Design review of a minibinder against dTDP-4-dehydrorhamnose 3,5-epimerase

The target was dTDP-4-dehydrorhamnose 3,5-epimerase, an enzyme of rhamnose biosynthesis.

Target sequence, possibly a single domain: MKVEKTLLNDVLIISPNVYGDDRGYFLESFNKNALAIHIGDYQFVQDNQSLSAKGVLRGLHFQNPPFDQGKLVRVIKGAVNDVVVDIRKDSSTYGKYFKIKLTESNFKMLWIPPGFAHGFETLEDNTIFAYKVTNDYNKSSEGAILWNDPTLNIEWETNKPTTSKKDDEAELFKDFNSQF

Starting minibinder, 75 residues: GKTRKEKLIEALDKIGEQAAELLKEKGSDSWEYEARYDSLMESIEDLYEDGKLSEEEAEELYEKFEDLLERVKNR

Backbone model:
Amino acid sequence: MKVEKTLLNDVLIISPNVYGDDRGYFLESFNKNALAIHIGDYQFVQDNQSLSAKGVLRGLHFQNPPFDQGKLVRVIKGAVNDVVVDIRKDSSTYGKYFKIKLTESNFKMLWIPPGFAHGFETLEDNTIFAYKVTNDYNKSSEGAILWNDPTLNIEWETNKPTTSKKDDEAELFKDFNSQF
Amino acid sequence: GKTRKEKLIEALDKIGEQAAELLKEKGSDSWEYEARYDSLMESIEDLYEDGKLSEEEAEELYEKFEDLLERVKNR
């Protein structure tokens, strides 16, 4: 697998090797020991999958310590712009974001360590988004930051995204007191 | 406890064991073996390029795992 650094400390682009012929392809979507070379030894405890229509936007989500989550995210079908925001107060990249296109055809994945808020916008109908997390869901630790926050100023491609009411009511970054 | 380098070597050893098992069960021309073999060799190279392994240490690990896989192939 190829591993590339990003402008956000500890966020990594992961590109698996793809083996194929006329019948199709094979890739290792997760190899714990190979990944640990780059990110350390995390225990991934749950895999999640979602289906979204074009224009659906979800985020920006995280869980607070001690239920903070690392995430390894990918697109099985379709395409998203995946967005992460550094919410670690002592980080040199606090309040900065990174955006990357993840598609079924580029096979790119993103490693998102604990301490980042995460969201995505859906670029194609019937997009299947899959990810692994390093900690269990915990409702009381859930947090969110407004996806169109004017301080973060994330450049989304979708002009009028389909969002949940909960995501539209998330906290502004200027008022946000990070627990990271 | 184990040092960072000892943990990295342990991870490489686990990948090597998995490659040996796939070589034995699936053969040298299977995609499963090829993926695990490439993962092993690329991990050693990445550690060398990141300065986590010396050139000598990387060469010793390549030789160690090639010898392991050759022994499995000849059994």

The site combined a strand surface bearing Y19 and F26, loop residues including E28 and N31, and a helical patch of N33, A34, A36, I37 and H38. Binder helix 1 lay against the helical patch, while helix 2 ran from the strands past target E28 to H38. Every structure and outcome here reflects a model's prediction, not a laboratory measurement.

Each step made substitutions in the reference, meaning the best binder so far, and was judged against it.

Step 1, Q18Y/E32D, on the target: probable impairment, and a large one. In the starting binder, Q18 grazed target N33 and E32 rested against target F26. The variant could not be placed reliably, so neither the added ring nor the shorter acid could be singled out.

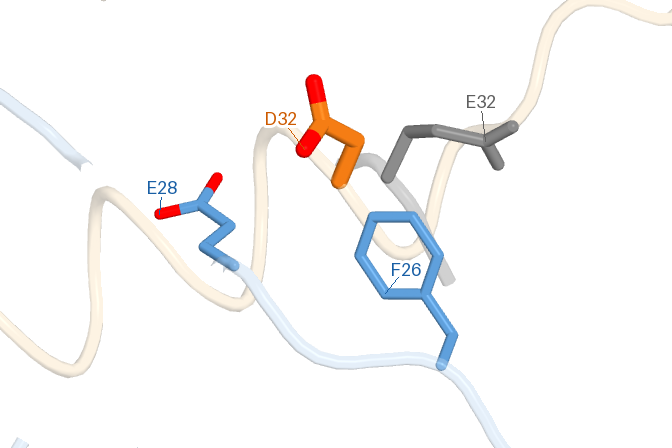
E32D laid onto the earlier pose near target F26 and E28, with the old side chain gray, the new one orange and target residues blue. Dashes in these pictures mark polar contacts in a single prediction; a bond that most other predictions lack is treated as absent in the text.

Step 2 brought R4N/I15V. It was predicted to hurt binding. Binder R4 had made no lasting contact, whereas I15 sat against target N33 and A34. Valine may have been too short for that space, although the variant gave no dependable pose to confirm it.

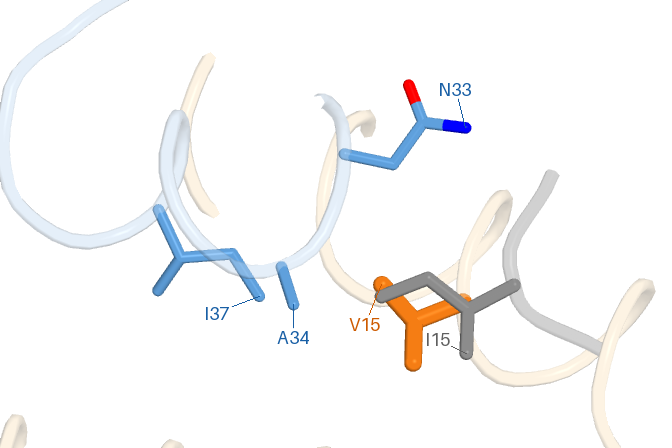
I15V beside target N33, A34 and I37.

In step 3, predicted engagement of the target by the A11L/Q18E variant intensified, making it the reference. Alanine had only brushed target N33 and I37, while leucine packed against both and against A36. Binder E18 turned a glancing contact with target N33 into a hydrogen bond. Better nonpolar coverage, the new bond or both could explain the gain.

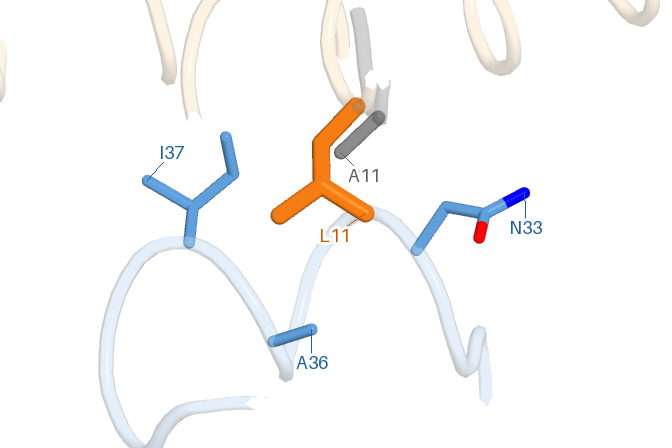
A11L beside target N33, A36 and I37.

Step 4, L11N/E18H, on the target: probable impairment. The polar asparagine only skimmed the patch that leucine had covered, and histidine lost the hydrogen bond to target N33. A new bond from binder S39 to target N31 apparently did not compensate.

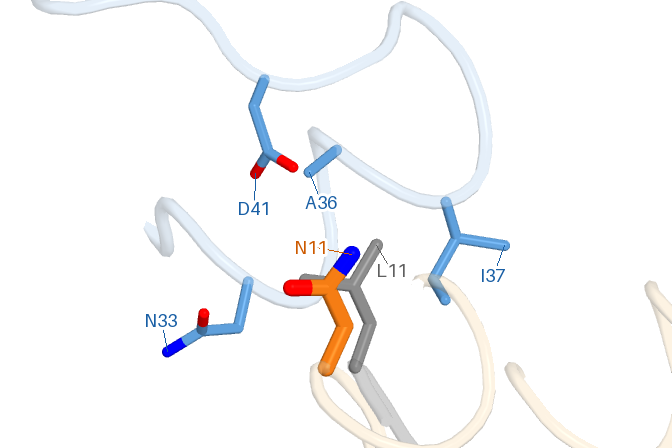
L11N beside target N33, A36, I37 and D41.

Step 5 concerned W31V/E32F/E34L. It hurt modelled binding badly. The broad ring of binder W31 had spanned target Y19, G20, D21, Y25 and F26, of which valine reached only Y19 and F26. Binder F32 and L34 scarcely met target F26 and Y19, respectively, where the glutamates had packed. Losing the tryptophan was a plausible cause, but was not tested alone.

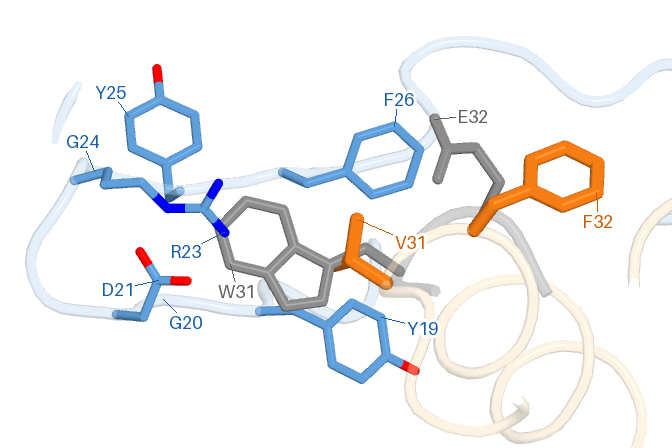
W31V/E32F beside target Y19, G20, D21, Y25 and F26.

In step 6, computed engagement by the L8I/I15S variant waned. Binder I8 hardly reached target I37, and the small, polar serine gave up the packing on target N33 and A34. Binder K14 and E18 also lost their hold on N33, and D46 its packing on target H38. New hydrogen bonds, from binder R4 to the backbone of target A36 and I37 and from the binder's E34 backbone to target Y19, seemingly fell short of replacing these.

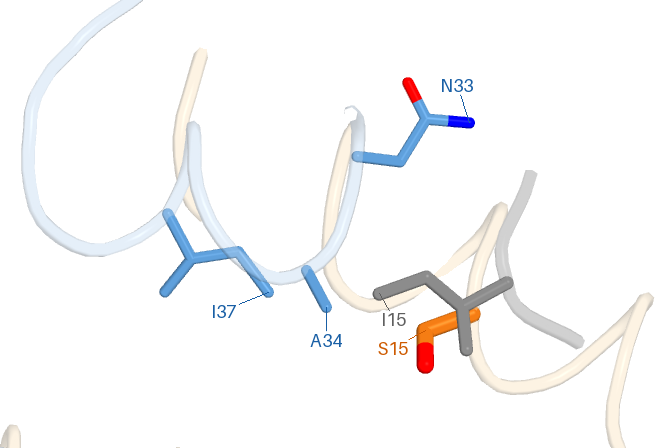
I15S beside target N33, A34 and I37.

Step 7, E18L/R36Y, on the target: probable severe impairment. Binder R36 had formed a salt bridge with target E28, and tyrosine lay against that acid without offering a positive charge. Leucine could not keep the hydrogen bond to target N33. Either polar loss may have mattered.

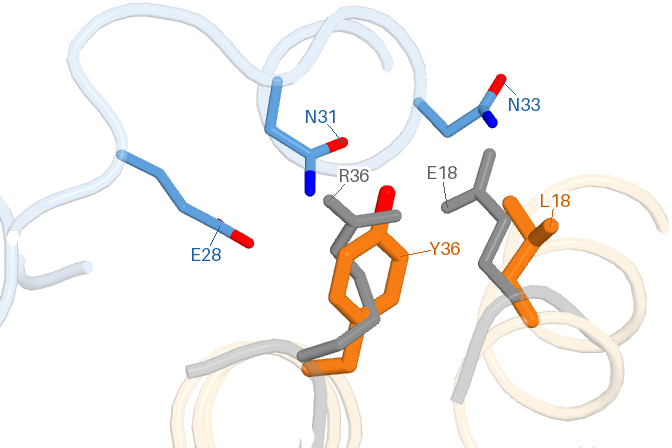
E18L/R36Y beside target E28, N31 and N33.

Step 8 introduced R36N/D46T. It was expected to weaken binding greatly. Threonine still packed against target H38, as aspartate had, while asparagine reduced the salt bridge with target E28 to a hydrogen bond. That pointed to the lost charge at binder position 36, without clearing D46T.

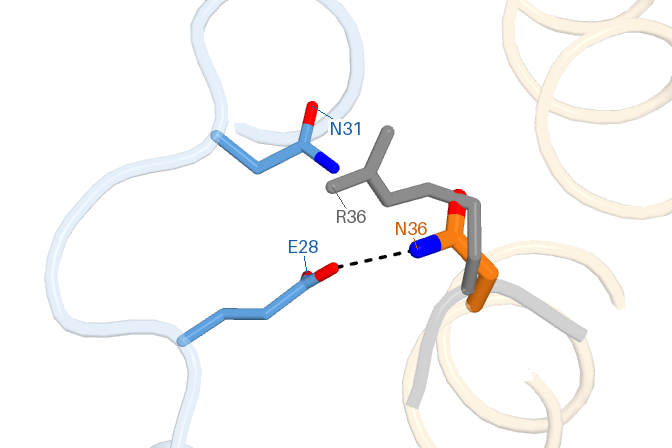
R36N beside target E28 and N31.

In step 9, predicted engagement by the K14R/E34F/R36E variant fell sharply. Binder K14 had leaned on target N33 and E34 on target Y19, but no credible pose emerged for their replacements. R36E put an acid where arginine had paired with target E28, so repulsion was a reasonable suspicion.

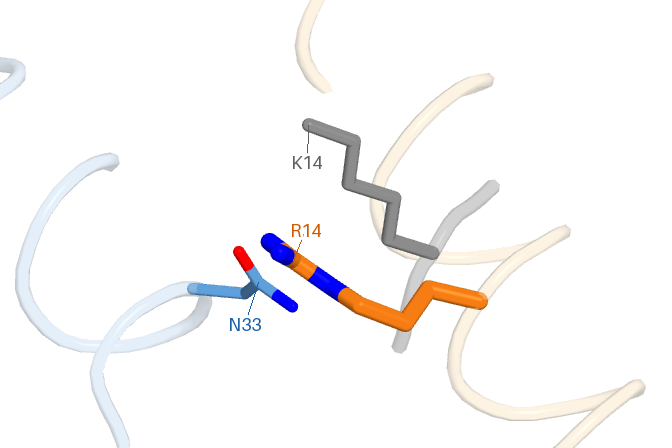
K14R laid onto the earlier pose beside target N33.

Step 10, I15S/E34F/R36Y, on the target: probable heavy impairment. Each substitution had already appeared in a losing combination, and together they left the binder's placement uncertain. Removing both the side chain that covered target N33 and A34 and the charge facing target E28 likely contributed.

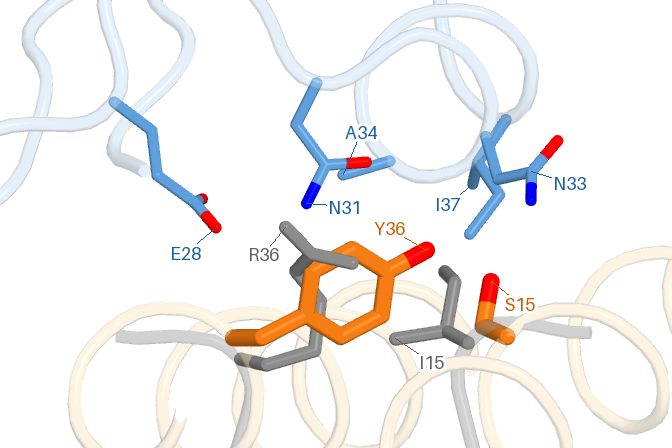
I15S/R36Y beside target E28, N31, N33, A34 and I37.

Step 11 brought L22A/S39N. It helped predicted binding, and both substitutions entered the reference. Binder position 22 made no persistent contact before or after. S39 had only grazed target E28, N31 and A34, whereas the longer asparagine hydrogen-bonded to E28 and packed against A34. Elsewhere, binder E18 gained a bond to target N31, while I15 and R36 added packing on target I37 and E28, respectively. S39N was the likelier contributor, though L22A could have acted indirectly.

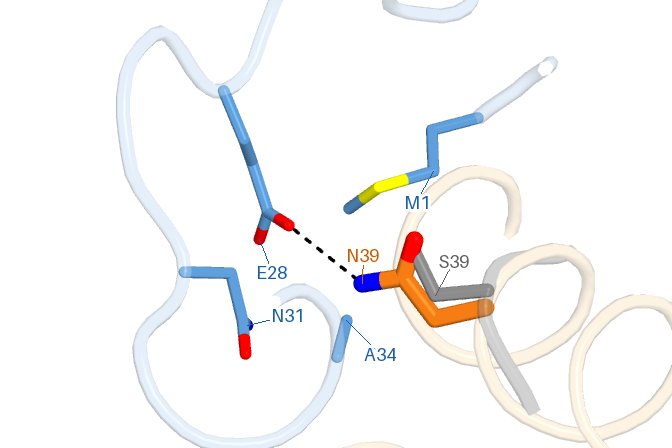
S39N beside target M1, E28, N31 and A34.

In step 12, modelled engagement by the L12I/A35V/D46S variant dropped steeply. In the reference, L12 touched target I37, A35 nestled against target Y19 and E28, and D46 hydrogen-bonded to target H38. A branched valine may have crowded the alanine's space, but without a trustworthy pose the cause stayed open.

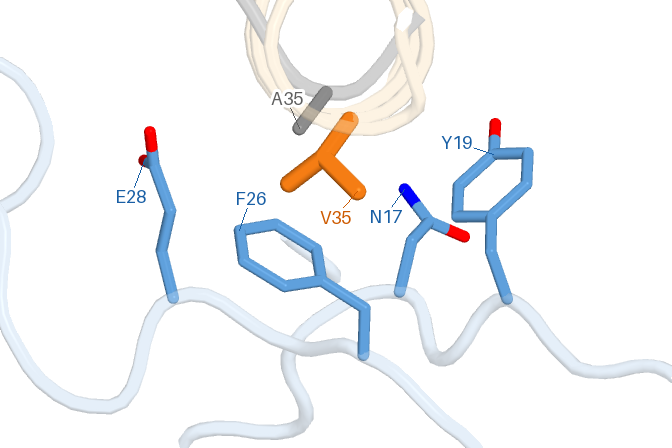
A35V beside target N17, Y19, F26 and E28.

Step 13, D38Q/S43N, on the target: probable major impairment. Glutamine lost the hydrogen bond that binder D38 had made to target Y19. N43 kept serine's contact with target I37 and added a bond to H38, yet binder I15, E32 and R36 lost packing on target I37, F26 and E28, respectively. The local gain appeared to be outweighed by wider loosening.

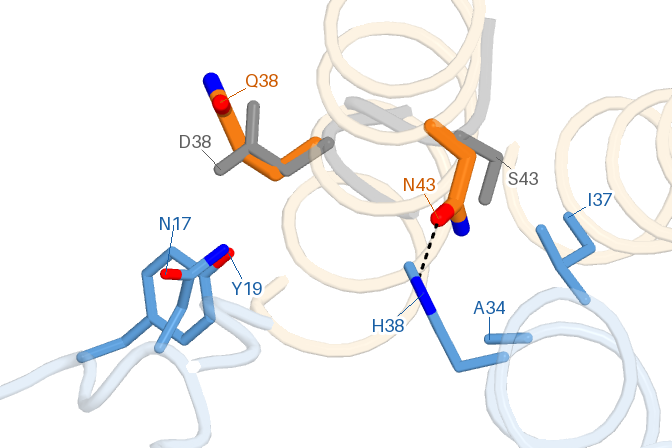
D38Q/S43N beside target N17, Y19, A34, I37 and H38.

Step 14 concerned E18M/E42D/S43E. It was predicted to damage binding severely, and no reliable pose was found. Methionine could not reproduce the bonds from binder E18 to target N31 and N33. Aspartate may have been too short to reach target N17 and the M1 backbone as E42 had, and S43E placed a charge where serine had met the nonpolar target I37.

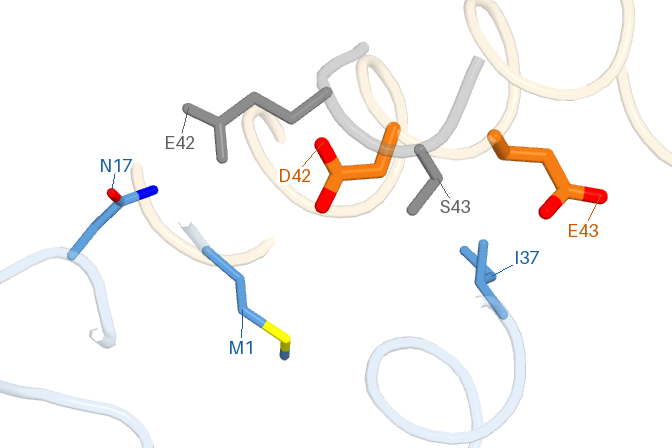
E42D/S43E beside target M1, N17 and I37.

In step 15, computed engagement by the I15L/E34K/R36K variant strengthened, and it became the reference. Leucine kept the packing on target N33 and A34, though not on I37. Binder K34 rested on target Y19 as glutamate had, and K36 preserved both the packing and the salt bridge with target E28. These largely unchanged contacts did not explain the improvement.

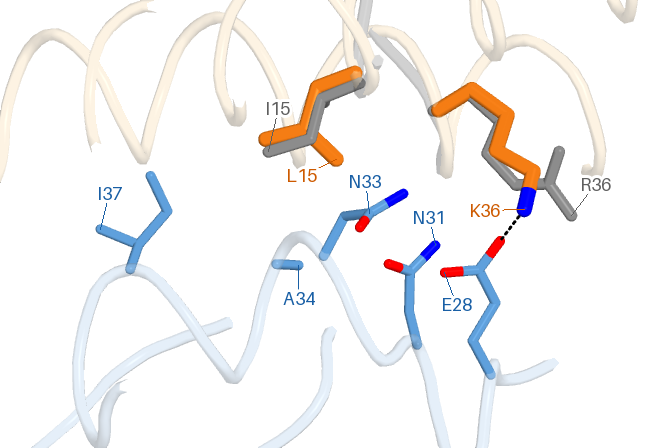
I15L/R36K beside target E28, N31, N33, A34 and I37.

Step 16, N39F/S43M, on the target: probable large impairment. Phenylalanine could not supply the hydrogen bond from binder N39 to target E28, and both new side chains were bulkier than those that had fitted against target A34 and I37. Crowding was plausible, but the pose was too uncertain to show it.

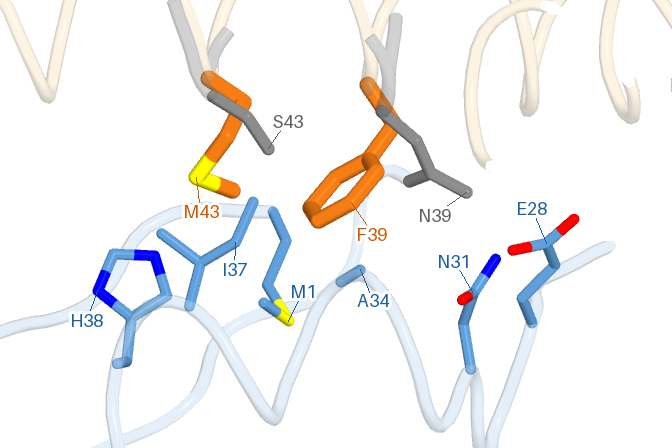
N39F/S43M beside target E28, N31, A34, I37 and H38.

The best design was the reference from step 15, carrying A11L/I15L/Q18E/L22A/E34K/R36K/S39N. It was predicted to bind far better than the start, with a confidently modelled interface.

Final sequence: GKTRKEKLIELLDKLGEEAAEALKEKGSDSWEYKAKYDNLMESIEDLYEDGKLSEEEAEELYEKFEDLLERVKNR

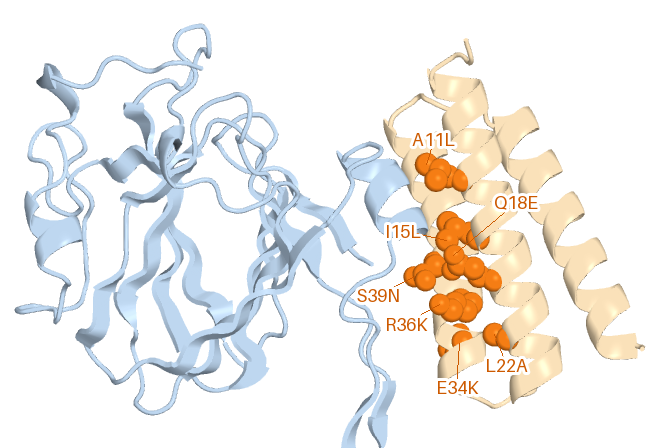
The final complex, with the target pale blue, the binder pale orange and side chains that differ from the start as orange spheres.

On binder helix 1, the predictions favored leucines at 8, 11, 12 and 15 over the target's helical patch, with glutamate at 18 bonding to target N31 and N33. On helix 2, they favored tryptophan at 31 across the target's strands, a small residue at 35, and a positive charge at 36 with asparagine at 39 to meet target E28. Lysine at 34 fitted against target Y19. Binder acids D38, E42 and D46 supplied hydrogen bonds to target Y19, to M1 and N17, and to H38, respectively.

The predictions disfavored designs with a smaller residue at binder position 15 or 31, a neutral or acidic one at 36, a hydrophobic one at 18, 34 or 39, or something larger than serine at 43. Because every step combined substitutions, these preferences were inferred from groups of changes and were not established for any position alone.